The target was the Cupin 2 conserved barrel domain-containing protein from Sphingomonas.

Target sequence: MRFKPLKSCVMAASAALALAPMTGIASAEPAPGHGRIHAFRLFTGPDGNSHVEEGSVTPGVPSAVERIHFKTTAPHSRFDWHNDPEPQYVLTLAGTLKFVTRTGESFTLRPGDVLVAEDHTGTGHAWTMLGDQPWNRAYVVLAKGAKTSFVADPHR

Starting minibinder sequence: NAKKRLKKLKDQFKQAKKMMKEEKDSVDEKEYKEAKGYLDDMKKVLKKIKKDDDNLEEELDELKELVKKFMEALVGA

Backbone model:
């Protein structure tokens, strides 16, 4: 039996993969040419109120994680004033919600948005579900001392 | 300081009781029962602190962990 290796396919694939030098450390800049990972950050300000930053999470920047867990909430639900329990990403897979703070700030969290939940103290936030979809989400709880890759939009 | 931690955790316990009353119909029965279990455990730890504070730092750590578990069970975010 005569073996004829497809050298061109194997060698071309190997050569293409070998063209990526590993000489630089990526800066905090977002990657060009792809859609952004839209995000909101909730945090407690020095006034004791929850505040909102709109921005993005930087692709390719890892975070140390303690655990991930999933939750679903029935449509047409709401939840009154509360704080986030731990520093976490909230990855919304389905559902649309309106979040509000005591300062009158608000935002709409939609499927594909990331919430960086860091308002662990103070007056907190509330949310109301919009539309007829359940809220399906993952909570990615950060390890102690870990940071997110969130970058606020300038002067939003 | 332990006094500030205790005050904060007592306030969080009061808020947790309020959330249980107000959100009963908004939460799945299984999650509600789990959250209630954590709330009952918080009450037990607070009674222990009132009786004897020789282990105050350990009891405050336990109370903080129970608040986290309660919030995860009832709300998540």

All structures and binding changes described here are computational predictions, not experimental observations.

## Design 1

Mutating M to F at position 19, V to I at position 75 and G to N at position 76 made predicted binding much weaker than that of the starting design. Binder M19 had rested against target F79, and binder V75 against target F79 and H82, while the backbone of binder G76 hydrogen-bonded to target Q88. The variant could not be placed reliably, so its contacts were unknown.

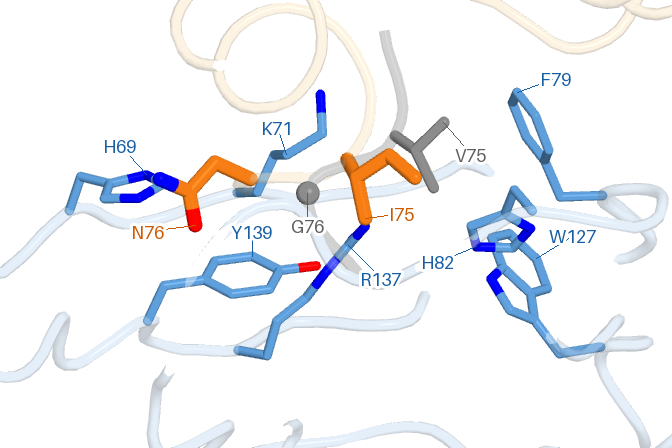
V to I at position 75 and G to N at position 76, overlaid on the earlier pose, with old side chains gray, new ones orange and target residues, including F79 and H82, blue. Dashes in these pictures mark polar contacts in a single prediction; the text follows the consensus of the predictions, so the two can differ.

## Design 2

The combination of E to R at position 23, L to V at position 74 and V to I at position 75 was predicted to impair binding relative to the start. All three original residues had contacted target F79, and binder E23 had formed a salt bridge with target R78. An arginine might repel R78, but no dependable pose was available to support this.

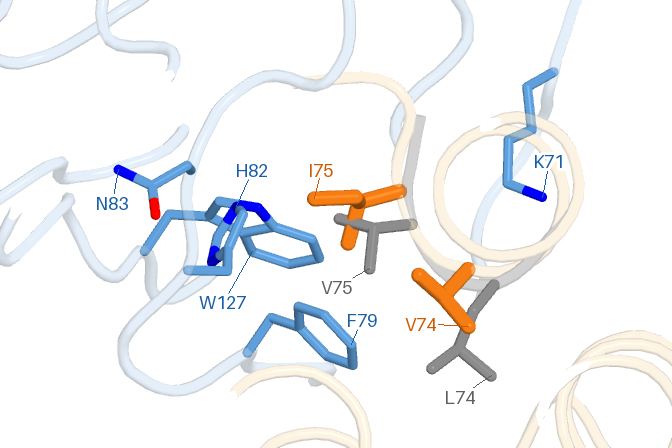
V to I at position 75 and L to V at position 74, near target K71, F79 and H82.

## Design 3

Predicted binding was weaker than at the start with E to D at position 31, K to R at position 68 and G to K at position 76. Binder E31 and K68 had formed salt bridges with target K71 and E86, respectively. Their replacements preserved charge, whereas the lysine added bulk and positive charge near target R67 and K71. The binding mode was uncertain, leaving the cause unresolved.

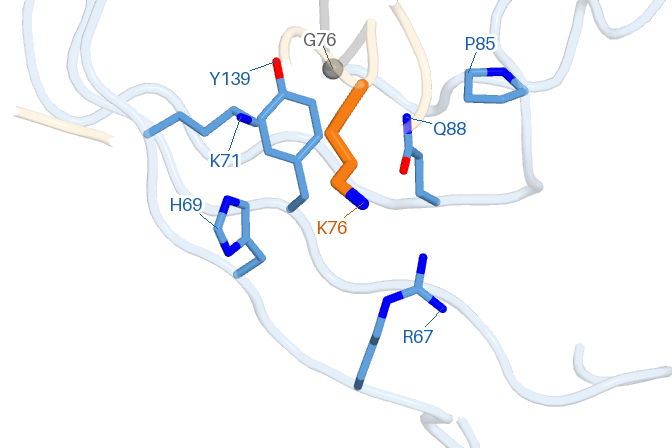
G to K at position 76, near target R67, K71 and Q88.

## Design 4

Together, E to D at position 31 and L to I at position 74 were predicted to be neutral. The shorter binder D31 still paired with target K71, and binder I74 still lay against target F79, although binder M71 lost contact with target H82. The starting sequence remained the best design so far.

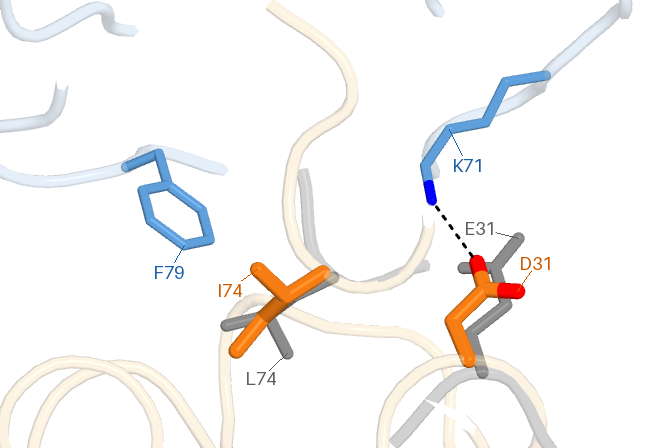
L to I at position 74 and E to D at position 31, with target K71 and F79.

## Design 5

On its own, G to N at position 76 was predicted to be deleterious. This glycine, in the binder's C-terminal loop, had hydrogen-bonded to target Q88 through its backbone, and the variant had no reliable placement. Glycine needs little room and allows unusual backbone angles, either of which may have helped the tail fit.

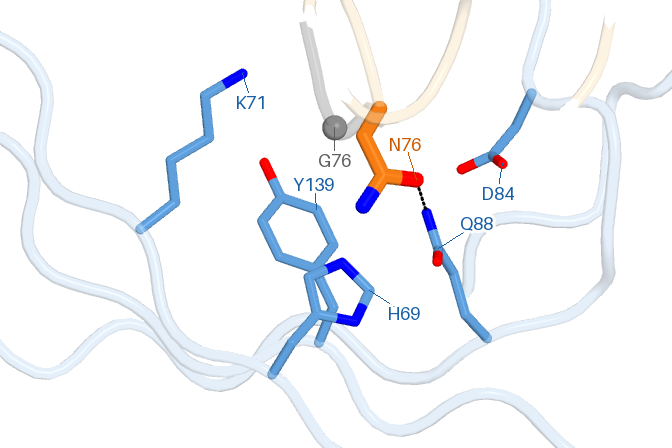
G to N at position 76, near target H69, Q88 and Y139.

## Design 6

The mutation M to L at position 71 was predicted to improve binding and was carried forward. In the binder's third helix, methionine had touched target H82 and P85, whereas leucine touched only P85. Binder V75 meanwhile gained contact with target W127, suggesting that the more compact leucine let the end of the helix settle better against the target's aromatic residues.

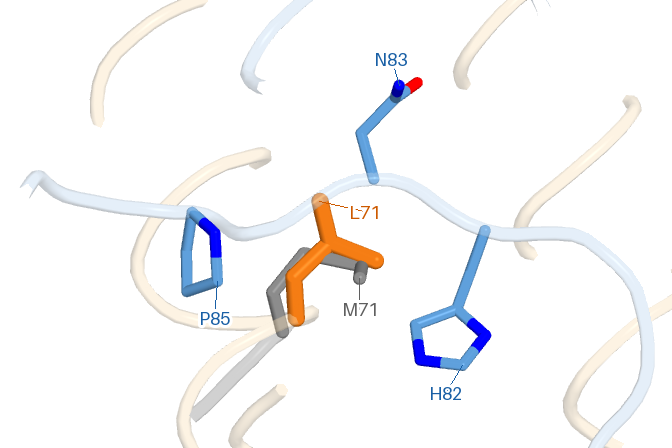
M to L at position 71, beside target H82, N83 and P85.

## Design 7

Introducing E to D at position 23, S to E at position 26 and V to D at position 27 was predicted to destabilize the complex greatly. In the best design so far, these residues around the end of the first helix all contacted target F79, and binder E23 already lay near the negative charge of target D80. Further acidic groups probably suited this surface poorly, although the variant's pose was too uncertain to tell.

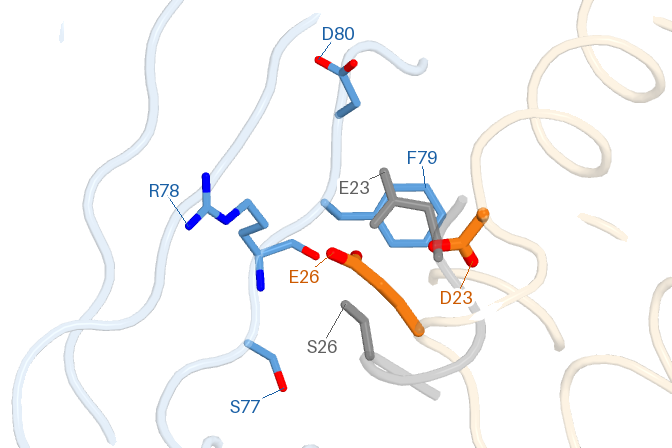
E to D at position 23 and S to E at position 26, near target R78, F79 and D80.

## Design 8

The pair E to N at position 22 and E to S at position 23 was predicted to be beneficial, and both were kept. Both glutamates had sat near target D80, so neutral replacements plausibly relieved repulsion. Binder N22 made no persistent contact, while S23 stayed against target F79 but lacked the hydrogen bond to the D80 backbone. Binder K18 gained a salt bridge with target D80, and binder S26 exchanged its hydrogen bond to target R78 for bonds to A74 and S77.

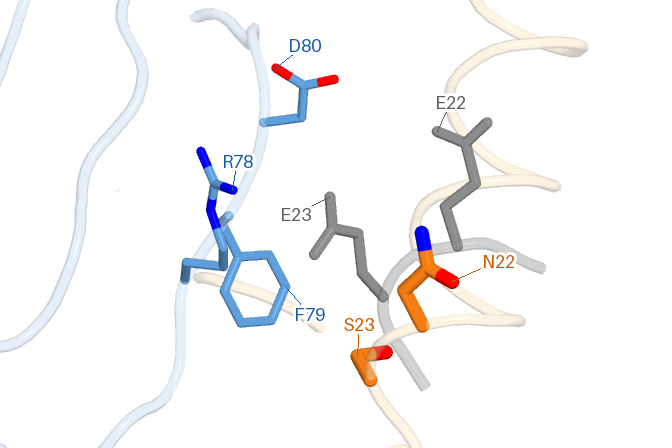
E to S at position 23 and E to N at position 22, beside target R78, F79 and D80.

## Design 9

Predicted binding was stronger with R to E at position 5, A to V at position 73 and A to V at position 77, and this became the best design so far. Position 5 had no lasting target contact before or after, and position 73 retained its backbone hydrogen bond to target K71. Binder V77 preserved backbone bonds to target H82, W127 and Y139, while extending its packing beyond Y139 to target D84, V90 and W135. Better filling of this largely hydrophobic pocket was a likely explanation, although that mutation was not tested alone.

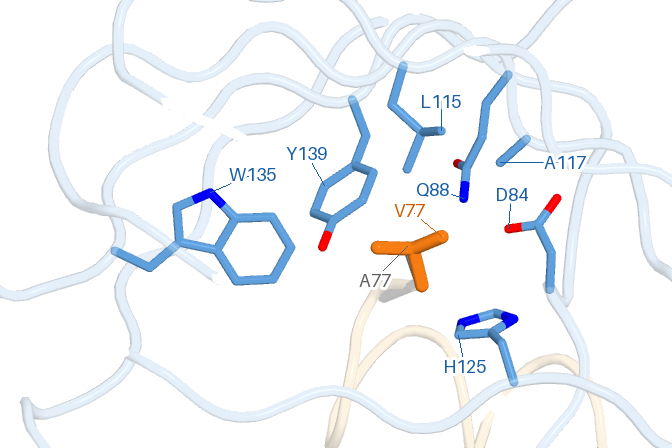
A to V at position 77, among target D84, L115, W135 and Y139.

## Design 10

Changing N to S at position 1 was predicted to be harmless but offered no gain, and it was not retained. Neither residue at the binder's N terminus engaged the target consistently.

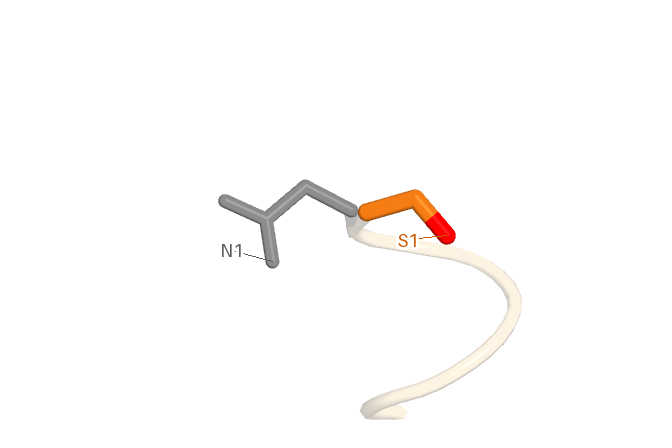
N to S at position 1, with no target residue near enough to draw.

## Design 11

A design with M to A at position 19, V to P at position 75 and G to N at position 76 had weaker predicted binding. Binder M19 had packed against target F79 and H82, whereas alanine only grazed F79. Proline, which tends to disrupt helices, lost valine's contact with target H82 and its backbone bond to R137. Binder N76 reached target P85 and Y139 and hydrogen-bonded to Q88, but the binder shifted, and its S26 lost the bonds to target A74 and S77.

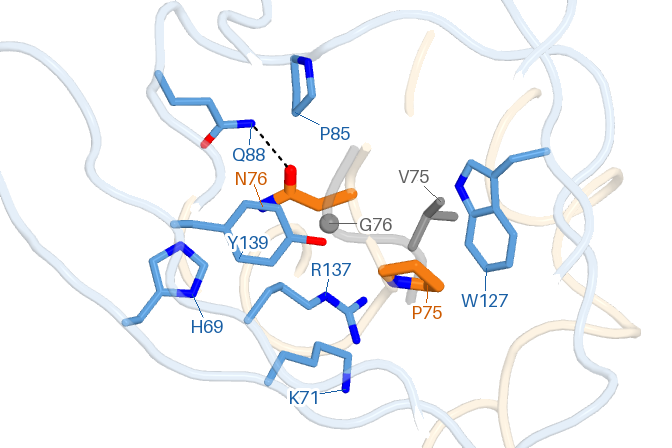
V to P at position 75 and G to N at position 76, near target Q88, W127 and Y139.

## Design 12

The single mutation L to I at position 74 was predicted to be harmful. Leucine had packed against target F79, while isoleucine made only marginal contact with target K71 and F79. Isoleucine had maintained that packing in design 4, so tolerance of its branching near the backbone apparently depended on the rest of the binder.

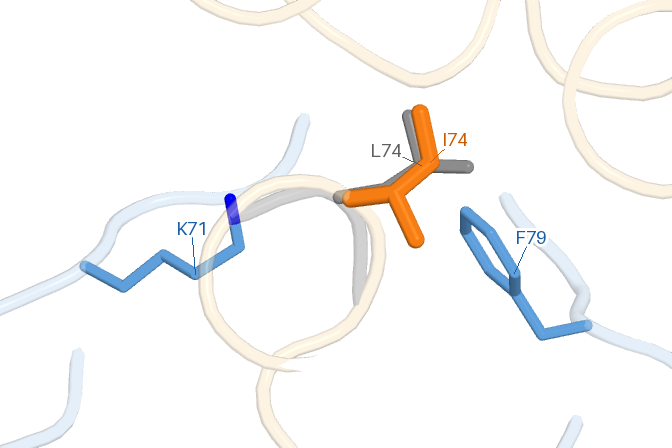
L to I at position 74, beside target K71 and F79.

## Design 13

Combining K to N at position 18 with S to G at position 23 was predicted to stabilize the complex, and both mutations were carried forward. Binder K18 no longer held a steady contact by this stage, and asparagine formed none. Glycine gave up most of serine's contact with target F79, but binder N22 now packed against that ring and hydrogen-bonded to the backbone of target R78. Removing the side chain may have let the helix approach more closely, though the two mutations were not separated.

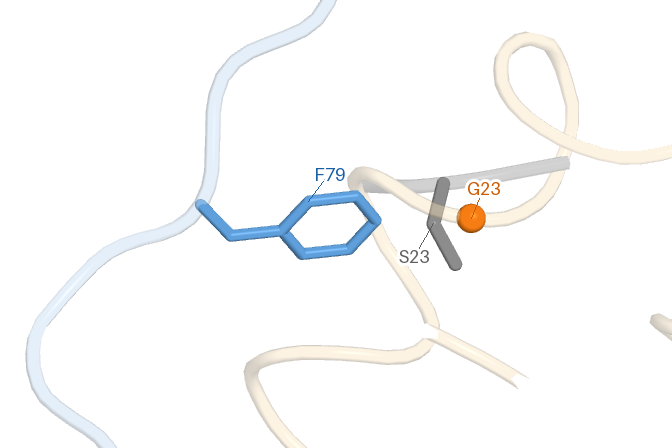
S to G at position 23, beside target F79.

## Design 14

Predicted binding became much weaker with S to D at position 26, L to V at position 71 and E to G at position 72. Binder D26 still hydrogen-bonded to target S77 but lost the backbone bond to A74 and the packing against F79. Binder V71 no longer reached target H82, and glycine removed both the salt bridge to target R67 and the contacts with H69. Binder N22 also disengaged from target R78 and F79, so the losses spanned both the first and third helices.

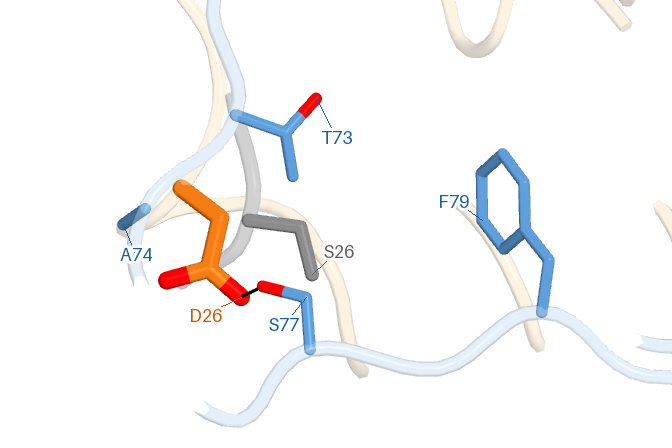
S to D at position 26, near target A74, S77 and F79.

## Design 15

Mutating G to F at position 23 was predicted to be strongly deleterious. Where glycine had scarcely met target F79, phenylalanine packed against both F79 and W127. However, binder M19 moved from target H82 to D80, and binder N22 lost its interactions with target R78 and F79. The large ring appeared to gain its own contacts by displacing those of its neighbors.

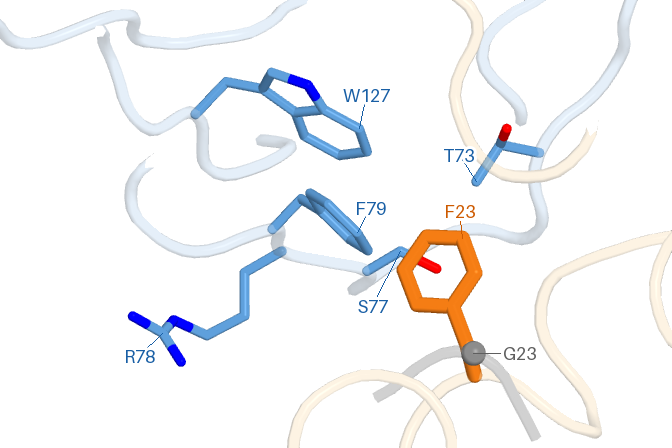
G to F at position 23, near target R78, F79 and W127.

## Design 16

The mutations V to E at position 27, E to Y at position 72 and G to E at position 76 were together predicted to impair binding severely. Position 27 lost a faint contact with target K71, and binder Y72 hydrogen-bonded to target R67 and E86 in place of the R67 salt bridge. Binder E76 gained packing and a salt bridge to target K71, but approached the like charge of target E86. The binder shifted, separating its M19 from target H82 and its N22 from target R78, which may have outweighed the new interactions.

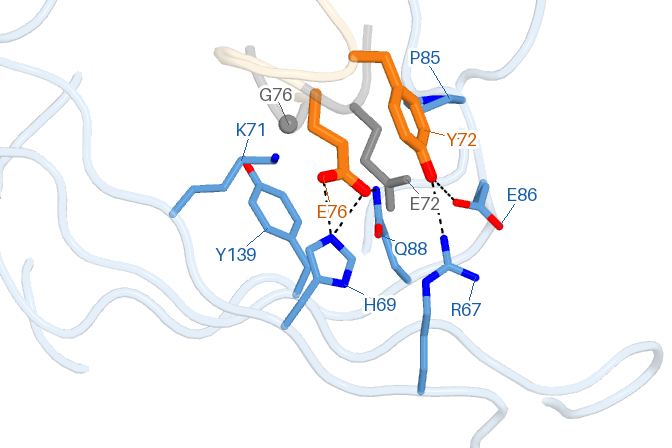
G to E at position 76 and E to Y at position 72, near target R67, K71 and E86.

## Design 17

With S to F at position 26 and E to V at position 72, predicted binding was far weaker than for the best design so far. Binder F26 lay against target S77 and R78 without serine's hydrogen bonds to A74 and S77. Binder V72 contacted target P85 and E86 instead of R67 and H69. Both mutations traded polar interactions for packing, and either could have caused the decline.

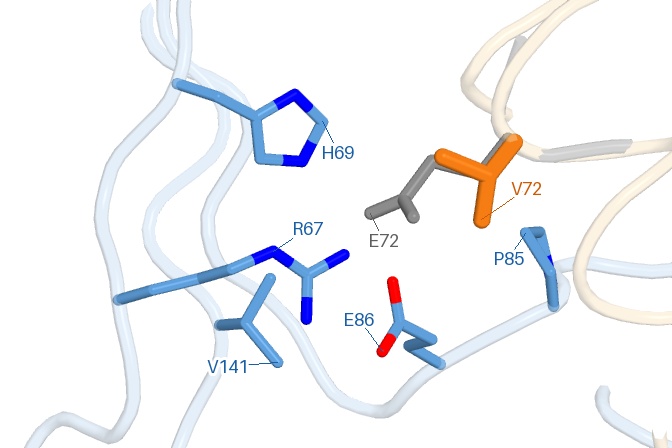
E to V at position 72, near target R67, H69, P85 and E86.

## Final design and target preferences

Design 13 was the best overall, with much stronger predicted binding than the start. It accumulated the mutations of designs 6, 8, 9 and 13, giving binder E5, N18, N22, G23, L71, V73 and V77.

Final sequence: NAKKELKKLKDQFKQAKNMMKNGKDSVDEKEYKEAKGYLDDMKKVLKKIKKDDDNLEEELDELKELVKKFLEVLVGV

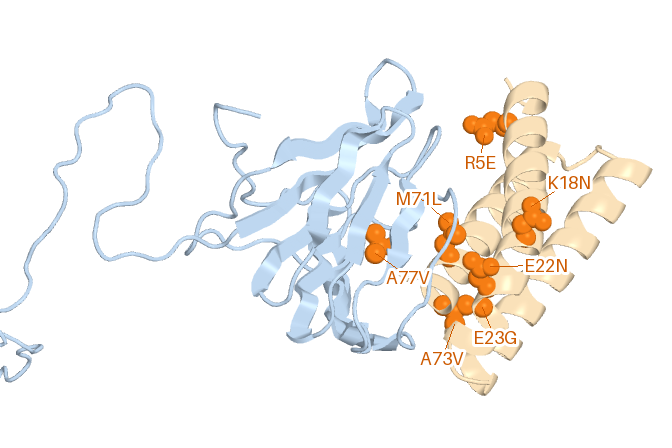
The whole final complex, with the target pale blue, the binder pale orange and side chains that differ from the start as orange spheres.

The predictions favored a binder that surrounded target F79 and H82 with aliphatic side chains, supplied by M19, L71, L74 and V75. Leucine at position 71 was the only mutation predicted to be helpful in isolation. At the tail, the favored arrangement was glycine at position 76, bonded to target Q88, followed by a compact hydrophobic valine reaching target V90, W135 and Y139 with its backbone hydrogen bonds intact.

Along the binder's first helix, the predictions favored small or neutral residues: asparagine at position 22, glycine at 23 and a hydrogen-bonding serine at 26. Binder E72 and E31 complemented target R67 and K71, respectively, while binder Q15, which was never varied, bonded to the backbone of target W81.

Single mutations argued against a bulky ring at position 23, asparagine at 76 and, in the later background, isoleucine at 74. Combined mutations argued less directly against acidic residues near target F79 and D80, other side chains at position 76, and replacement of binder S26, E72 or V75. New contacts were not predicted to help when they came at the expense of this arrangement.